Biochemist: The target is acyl carrier protein from Methylococcaceae: MDKNTVIAQLAAHLQHSAPEQTGELTPDTPLLDDWFAHSMEVIQMVLFLEQRFGIKLGDADISADNFETLDALSDFVLAKLAG

The starting antibody Fv, numbered sequentially along each chain (HC and LC), is: VH: DVQLQESGPSLVKPSQTLSLTCSVTGDSAEDYFLSWIRKFPGNRLEYMGFVYSAGDAYYNPSLKSRISITRDTSKNQYYLDLNSVTTEDTATYYCANLLLTYWGQGTLVTVSA VL: DIVLTQSPATLSVTPGNSVSLSCRASQSVGENLHWYQQKSHESPRLLIKYASTLVSGIPSRFSGSGSGTDFTLSINSVETEDFGMYFCQQFSGNTLTFGGGTKLEIK

Predicted starting complex, target first:
């Protein structure tokens, strides 16, 4: 599974789960200050990652560095799938 | 492994601010997403909210801006402040990770005159 | 808020028998439902995640089923260590909520 495919699945999930968000969603969009701010959406993303990709997230994986953009999050997902 | 420990006063007077600390220790304690939950007498659980990095937090709307969840990155400590408490805020307070898979021991706070 | 209704409120069972605990959601939560056990003087312990996935370290006599609005936690051959409170919890709404709990007690 390539990075662009992972980014597309993550973006589709966010647009579905947070339909009230109308801002631009690019691989570099700062998610923690925007799409995840003041909402349960970061939790919904963790649940989506585990269910869709079959990966297991520990506490250290659920970090600001991994969740700050789709670019960062997709790299994290790919690393988990390879491991 | 991560260890979570709640601390703070066990008795708070009505109208005061309830303030609790969660100390996070162990591997990967930095940049931890931390949740607060409380259990009322009668076994009702209520999710209060979470905080991550530089103070951005989610709060349960039922707490009507009475709540503040913050962190001190230099101490790996997380704080719960609940303003203007009443006897209905008497509960056991827990800190936990984001997905509630691991919980602290809990601390009972009684709100009484 | 999504309301989770657990039934029965109290379930009395003789060790060795099997039981099922019910959790019903006021609207669909998909599979985003977890089950917890809380024994006296302990913190909640996660048993089942995503309705049916058994957490590592939890005995195989525990299982979960259901999706949408109706969920079941099953315990085959209840052991004395299983007595305590059981809670369901959902992540699907804008607010995380718990059920009211089922007390499992010795008959």
């Amino acid at each position: 599974m390539d990075k662009n495919t992972v980014i597309a699945q993550l973006a589709a999930h966010l647009q579905h789960s947070a339909p009230e968000q109308t801002g631009e969603l690019t691989p570099d969009t700062p998610l923690l200050d925007d799409w995840f701010a003041h909402s349960m959406e970061v939790i919904q993303m963790v649940l989506f990652l585990e269910q869709r990709f079959g990966i297991k997230l520990g506490d250290a994986d659920i970090s600001a560095d991994n969740f700050e953009t789709l670019d960062a999050l997709s790299d994290f997902v790919l690393a988990k799938l390879a491991g | 492994d991560v260890q979570l420990q709640e601390s703070g006063p066990s008795l708070v007077k009505p109208s005061q601010t309830l303030s609790l600390t969660c100390s996070v220790t162990g591997d990967s304690a930095e940049d931890y997403f931390l949740s607060w939950i409380r259990k009322f007498p009668g076994n009702r659980l209520e999710y209060m909210g979470f905080v991550y990095s530089a103070g951005d937090a989610y709060y349960n709307p039922s707490l009507k801006s009475r709540i503040s969840i913050t962190r001190d990155t230099s101490k790996n400590q997380y704080y719960l402040d609940l303003n203007s408490v009443t006897t209905e805020d008497t509960a056991t307070y827990y800190c936990a990770n984001l997905l509630l898979t691991y919980w602290g021991q809990g601390t009972l706070v009684t709100v009484s005159a | 808020d999504i309301v989770l209704t657990q039934s029965p409120a109290t379930l009395s069972v003789t060790p060795g028998n099997s039981v099922s605990l019910s959790c019903r959601a006021s609207q669909s939560v998909g599979e985003n439902l977890h089950w917890y056990q809380q024994k006296s003087h302990e913190s909640p312990r996660l048993l089942i995640k995503y309705a049916s996935t058994l957490v590592s370290g939890i005995p195989s006599r525990f299982s979960g089923s259901g999706s949408g609005t109706d969920f079941t936690l099953s315990i085959n051959s209840v052991e004395t260590e299983d007595f305590g409170m059981y809670f369901c919890q959902q992540f699907s709404g804008n607010t995380l909520t718990f059920g009211g709990g089922t007390k499992l007690e010795i008959k």

Structural biologist: All structures and binding changes here are computed predictions, not measurements.

Biochemist: How does swapping F to Y at HC position 33 and F to I at HC 50 affect affinity?

Structural biologist: Predicted affinity drops sharply. HC F33 in CDR-H1 lies against target V42, I62 and S63, and HC F50 in CDR-H2 against V42 and I43. This candidate cannot be placed reliably, so disruption of that hydrophobic patch is only an inference.

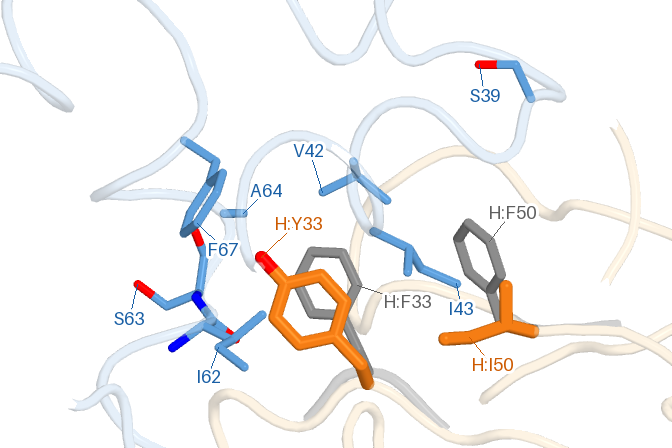
HC F33Y and F50I are overlaid on the earlier pose near target V42, I43 and I62, with old side chains gray, new ones orange and target residues blue. Here and below, any dashes link polar atoms that lie close in one sampled model; the text follows the consensus of the predictions, so the two can differ.

Biochemist: Does N to Q at HC 97, with S to G at LC 92, outperform the starting template?

Structural biologist: No, it is predicted to underperform. In CDR-H3, the longer amide still meets target D59 but loses its hydrogen bond, although HC T101 gains one. LC 92, in CDR-L3, grazes target Q44 either way.

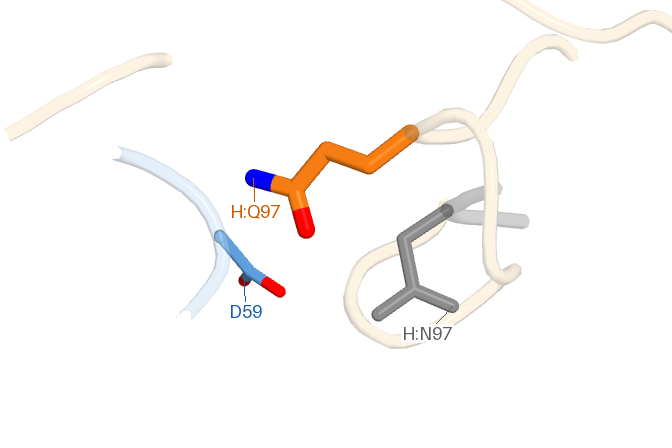
HC N97Q is shown beside target D59.

Biochemist: Is the candidate with D to S at HC 31 and F to H at HC 33 a better binder?

Structural biologist: Yes, by prediction, and it becomes the template. In CDR-H1, position 31 releases target A64, while HC H33 hydrogen-bonds to the backbone of target I62, which a phenylalanine ring cannot do. HC Y52 also shifts its hydrogen bond from the backbone of target L32 to that of F36. Neither swap earns sole credit.

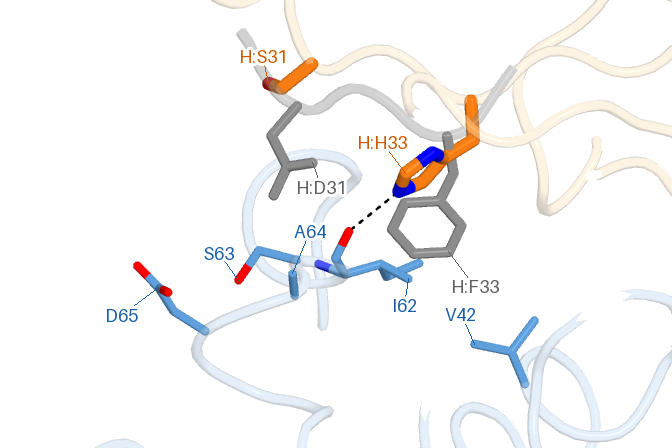
HC F33H and D31S appear near target I62, S63 and A64.

Biochemist: Would F to K at HC 50, with T to S at LC 95, improve our hit?

Structural biologist: No, a large predicted setback, with no dependable structure. HC F50 rests on target I43, whereas LC T95 in CDR-L3 only brushes M40. Burying a charge beside isoleucine is plausibly costly.

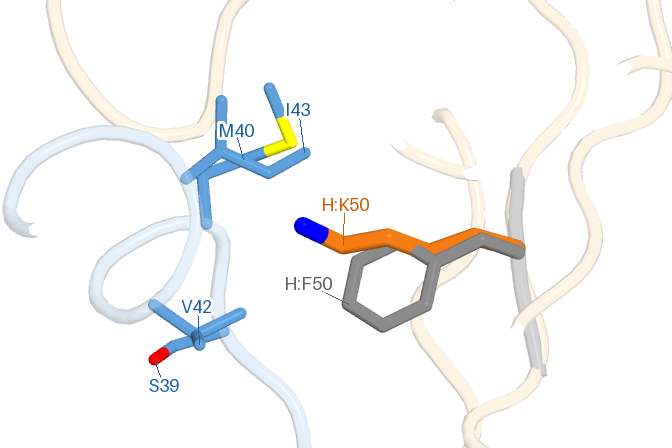
HC F50K is overlaid on the earlier pose near target M40, V42 and I43.

Biochemist: With Y to R at HC 58 and Y to L at LC 50, is the binder less sticky?

Structural biologist: Yes, far less in the prediction, and its placement is uncertain. HC Y58 in CDR-H2 covers target H38, S39 and M40. LC Y50 in CDR-L2 contacts target L47, E50 and Q51, with a hydrogen bond to E50 that leucine's side chain cannot supply. Either loss could matter.

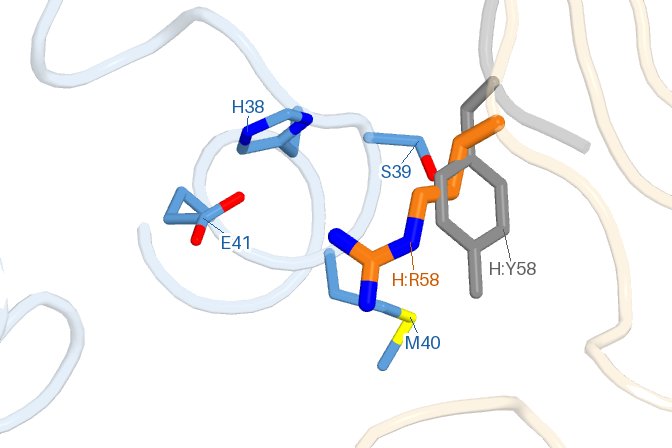
HC Y58R is shown with target H38, S39 and M40.

Biochemist: F to H at HC 50 and D to N at HC 56: stronger or weaker?

Structural biologist: Weaker, as modelled. The more polar HC H50 only skims target I43. Also in CDR-H2, HC N56 removes a negative charge near target D33 but loosens contact with A37 and H38. The HC Y52 hydrogen bond disappears, as does LC K49's salt bridge to target E50.

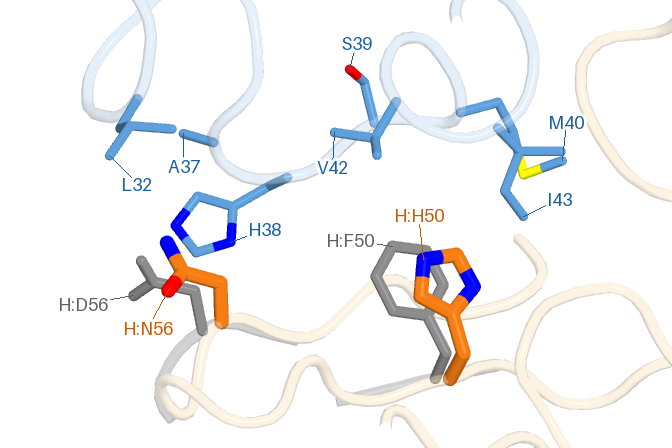
HC F50H and D56N appear near target A37, H38 and I43.

Biochemist: What do D to S at HC 56, E to Q at LC 31 and N to H at LC 94 do to affinity?

Structural biologist: Nothing discernible is predicted, so the template stays. Relieving repulsion from target D33 may offset lighter contact with A37 and H38 and the lost CDR-L1 hydrogen bond from LC E31 to target Q51. LC 94, in CDR-L3, still hardly reaches target M40.

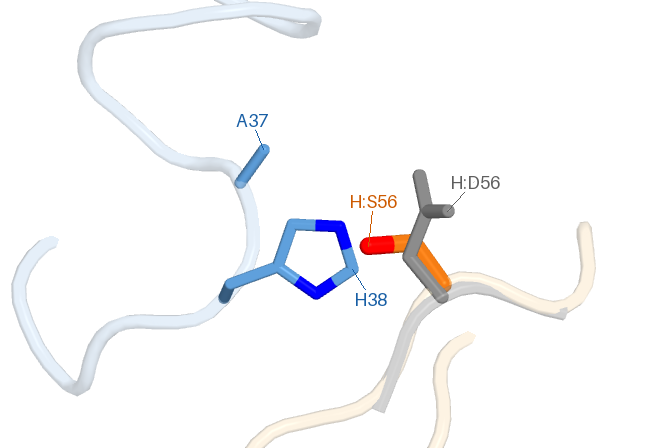
HC D56S is shown beside target A37 and H38.

Biochemist: Do three HC swaps, H to F at 33, N to L at 97 and L to I at 98, outperform the template?

Structural biologist: No, computed binding falls. HC F33 touches more of the target, and HC I98 in CDR-H3 retains target I43 and I62, but positions 33 and 97 lose their hydrogen bonds. The salt bridge to target E50 also goes. Extra nonpolar contact apparently fails to compensate.

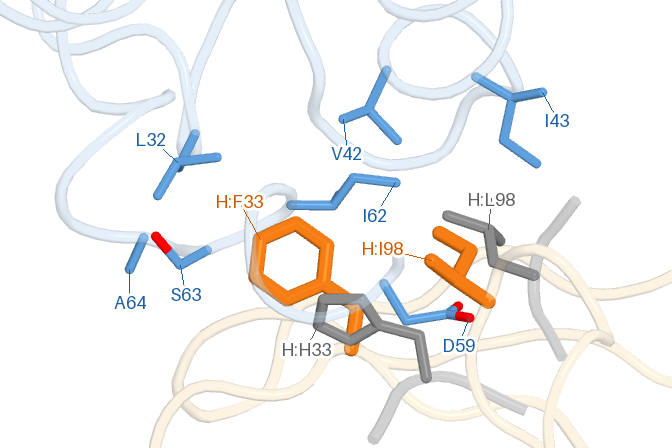
HC H33F and L98I appear near target V42, I43 and I62.

Biochemist: Does H to F at HC 33, with D to R at HC 56, make a better binder?

Structural biologist: No, a much poorer one is expected, without a trustworthy pose. Phenylalanine cannot keep histidine's bond to target I62, and arginine may fit badly beside A37 and H38.

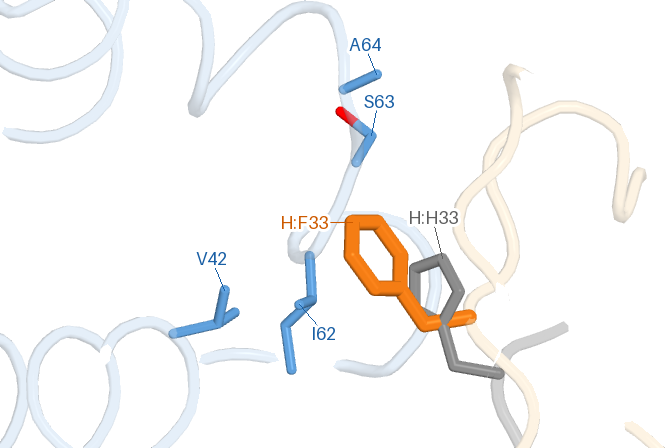
HC H33F is shown with target V42, I62 and S63.

Biochemist: Would Y to W at LC 50 and G to A at LC 93 be an improvement?

Structural biologist: No, a major predicted setback. LC G93 in CDR-L3 hydrogen-bonds through its backbone to target Q44. Alanine might distort that loop, or tryptophan might crowd target L47 and E50, but the pose is too uncertain to tell.

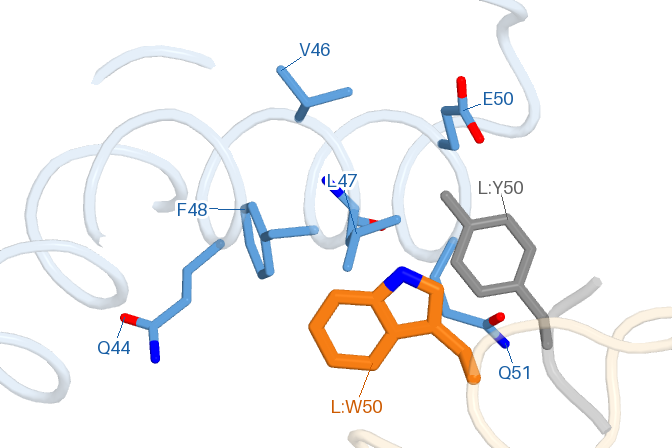
LC Y50W appears near target L47, E50 and Q51.

Biochemist: Do Y to Q at HC 52 and A to T at HC 57 make it less sticky?

Structural biologist: Yes, much less by prediction, with no clear docking. In the template's CDR-H2, HC Y52 bonds to target F36's backbone and leans on V42, while HC A57's backbone bonds to target H38. The swaps may unsettle both anchors.

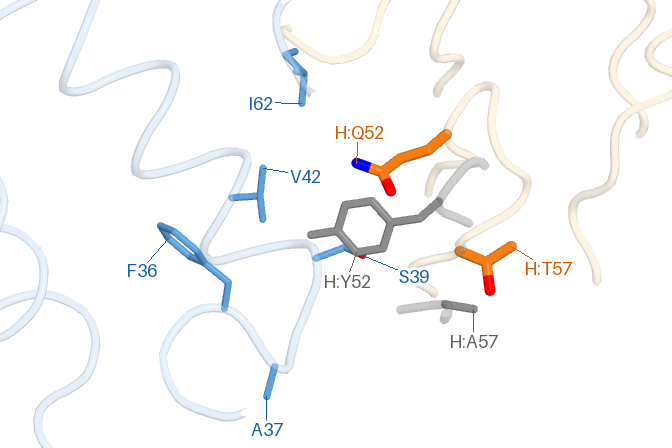
HC Y52Q and A57T are shown with target F36, A37 and V42.

Biochemist: Y to V at HC 32 and Y to F at HC 58: stronger or weaker?

Structural biologist: Stronger, as computed, and this becomes the template. HC F58 keeps target H38, S39 and M40, so the hydroxyl seems dispensable. In CDR-H1, the smaller HC V32 largely withdraws from target D59, and HC N97 loses its hold there too. Instead, HC S31 meets target D59 and A60, and HC H33 bonds to D59's backbone, suggesting a better-seated loop.

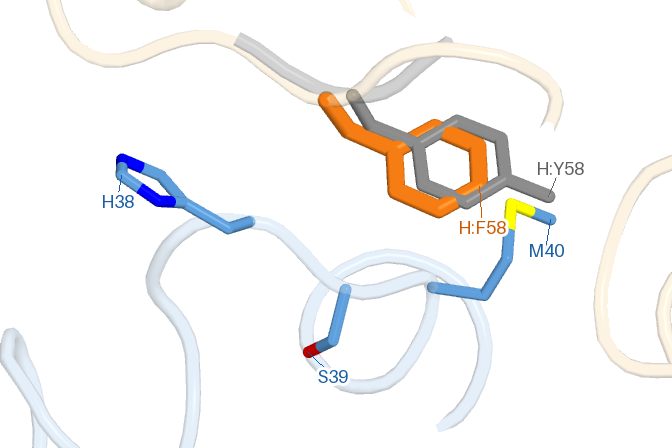
HC Y58F appears beside target H38, S39 and M40.

Biochemist: How do D to E at HC 56 and L to Y at HC 98 affect affinity?

Structural biologist: Modelled affinity decreases greatly. HC E56 makes no lasting contact, HC Y98 adds target V46 to I43 and I62, and HC F58 loses target M40. These modest changes don't explain so large a drop.

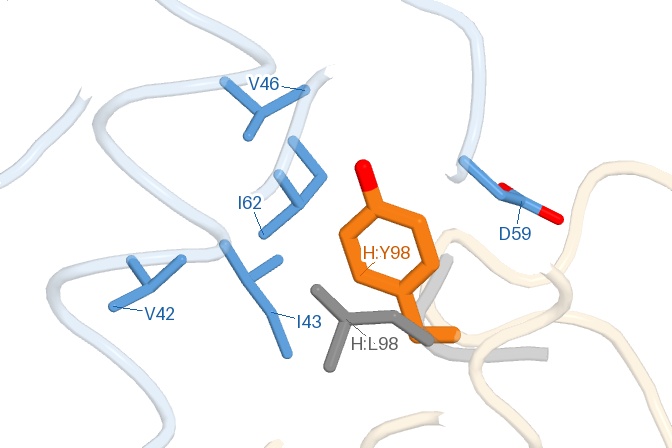
HC L98Y is shown among target I43, V46 and I62.

Biochemist: Does V to H at HC 32, with N to W at LC 94, beat the template?

Structural biologist: No, it is predicted to fall far short. The old residues only graze target D59 and M40, respectively. Larger rings may not fit, though no reliable structure confirms that.

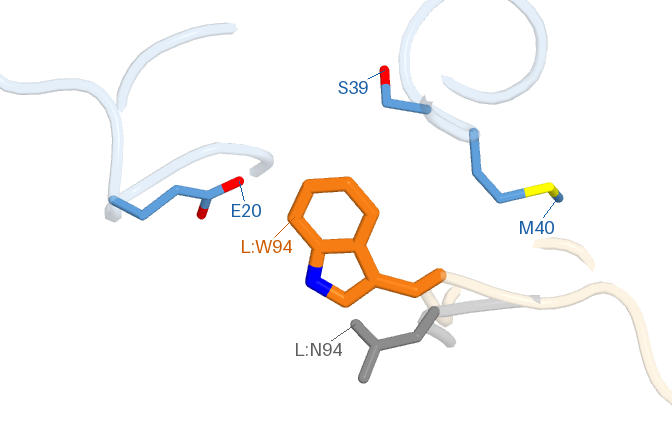
LC N94W is overlaid on the earlier pose near target E20, S39 and M40.

Biochemist: Is binding better with D to N at HC 56, F to V at HC 58 and F to V at LC 91?

Structural biologist: Yes, predicted binding improves, and all three enter the template. HC N56 just brushes target A37, and HC V58 keeps H38 and S39 but releases M40, as does LC L96. In CDR-L3, LC V91 holds target I43 and Q44, giving up L47 and a backbone hydrogen bond to Q44, while LC N94 gains target S39. Smaller side chains may let the loops settle closer.

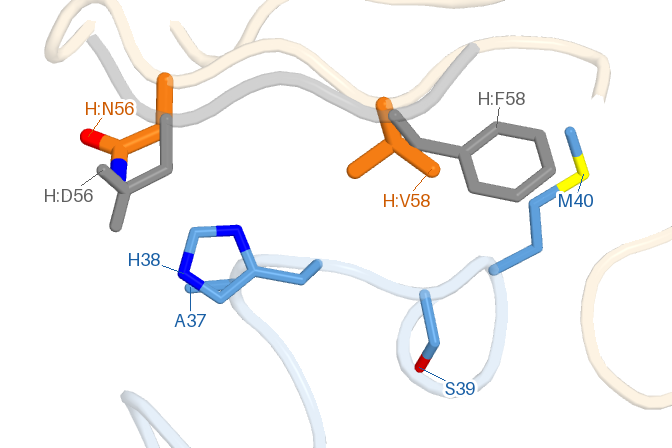
HC F58V and D56N appear near target A37, H38, S39 and M40.

Biochemist: Would A to N at HC 54 and V to F at HC 58 improve the template?

Structural biologist: No, a predicted setback. HC 54, in CDR-H2, makes no steady contact either way. HC F58 and LC L96 regain target M40, but LC N94 loses target S39 and HC Y52 loses target A37. The ring is the likelier cause, though it isn't isolated.

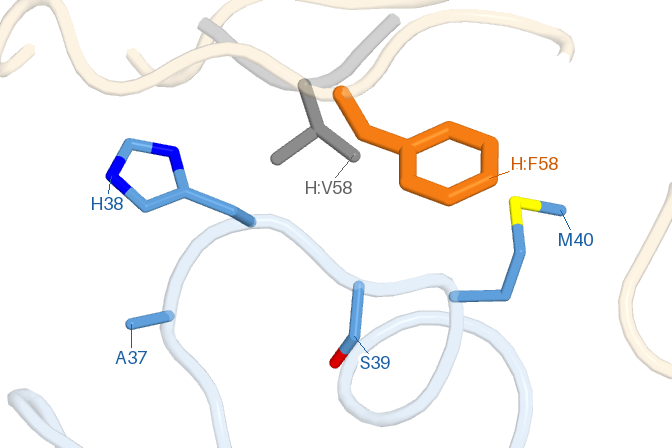
HC V58F is shown beside target H38, S39 and M40.

Biochemist: Which design is best overall?

Structural biologist: The one carrying HC S31, V32, H33, N56 and V58 with LC V91, predicted to bind far better than the start: VH: DVQLQESGPSLVKPSQTLSLTCSVTGDSAESVHLSWIRKFPGNRLEYMGFVYSAGNAVYNPSLKSRISITRDTSKNQYYLDLNSVTTEDTATYYCANLLLTYWGQGTLVTVSA VL: DIVLTQSPATLSVTPGNSVSLSCRASQSVGENLHWYQQKSHESPRLLIKYASTLVSGIPSRFSGSGSGTDFTLSINSVETEDFGMYFCQQVSGNTLTFGGGTKLEIK

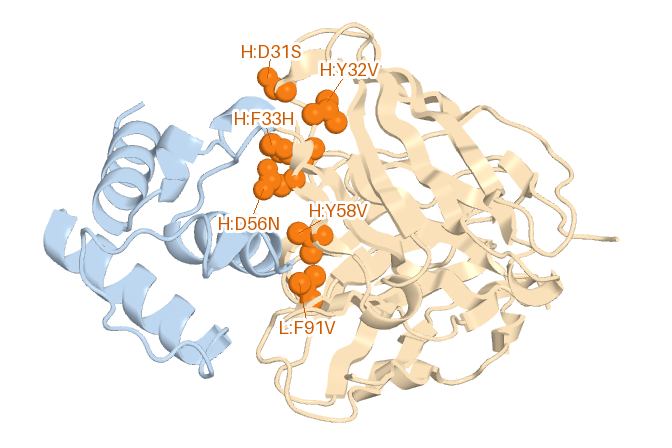
The whole final complex shows the target pale blue, the binder pale orange and the changed side chains as orange spheres.

Biochemist: What does this target want from a binder?

Structural biologist: The predictions favor hydrophobic cover for its M40 to L47 helical face, from HC F50, L98 and L99 and LC V91. Around that, they favor polar anchors: HC H33 and Y52 bonding to target backbone, HC Y102 to target D59, and LC K49 to target E50. Tyrosine suits LC 50, and compact residues suit HC 31, 32, 56 and 58.

Since swaps come in groups, the cautions are inferences: avoid polar residues at HC 50, long charged ones at HC 56 or 58, added bulk at HC 98 or LC 93, tryptophan at LC 94, and trading hydrogen bonds to the target's backbone for more nonpolar contact.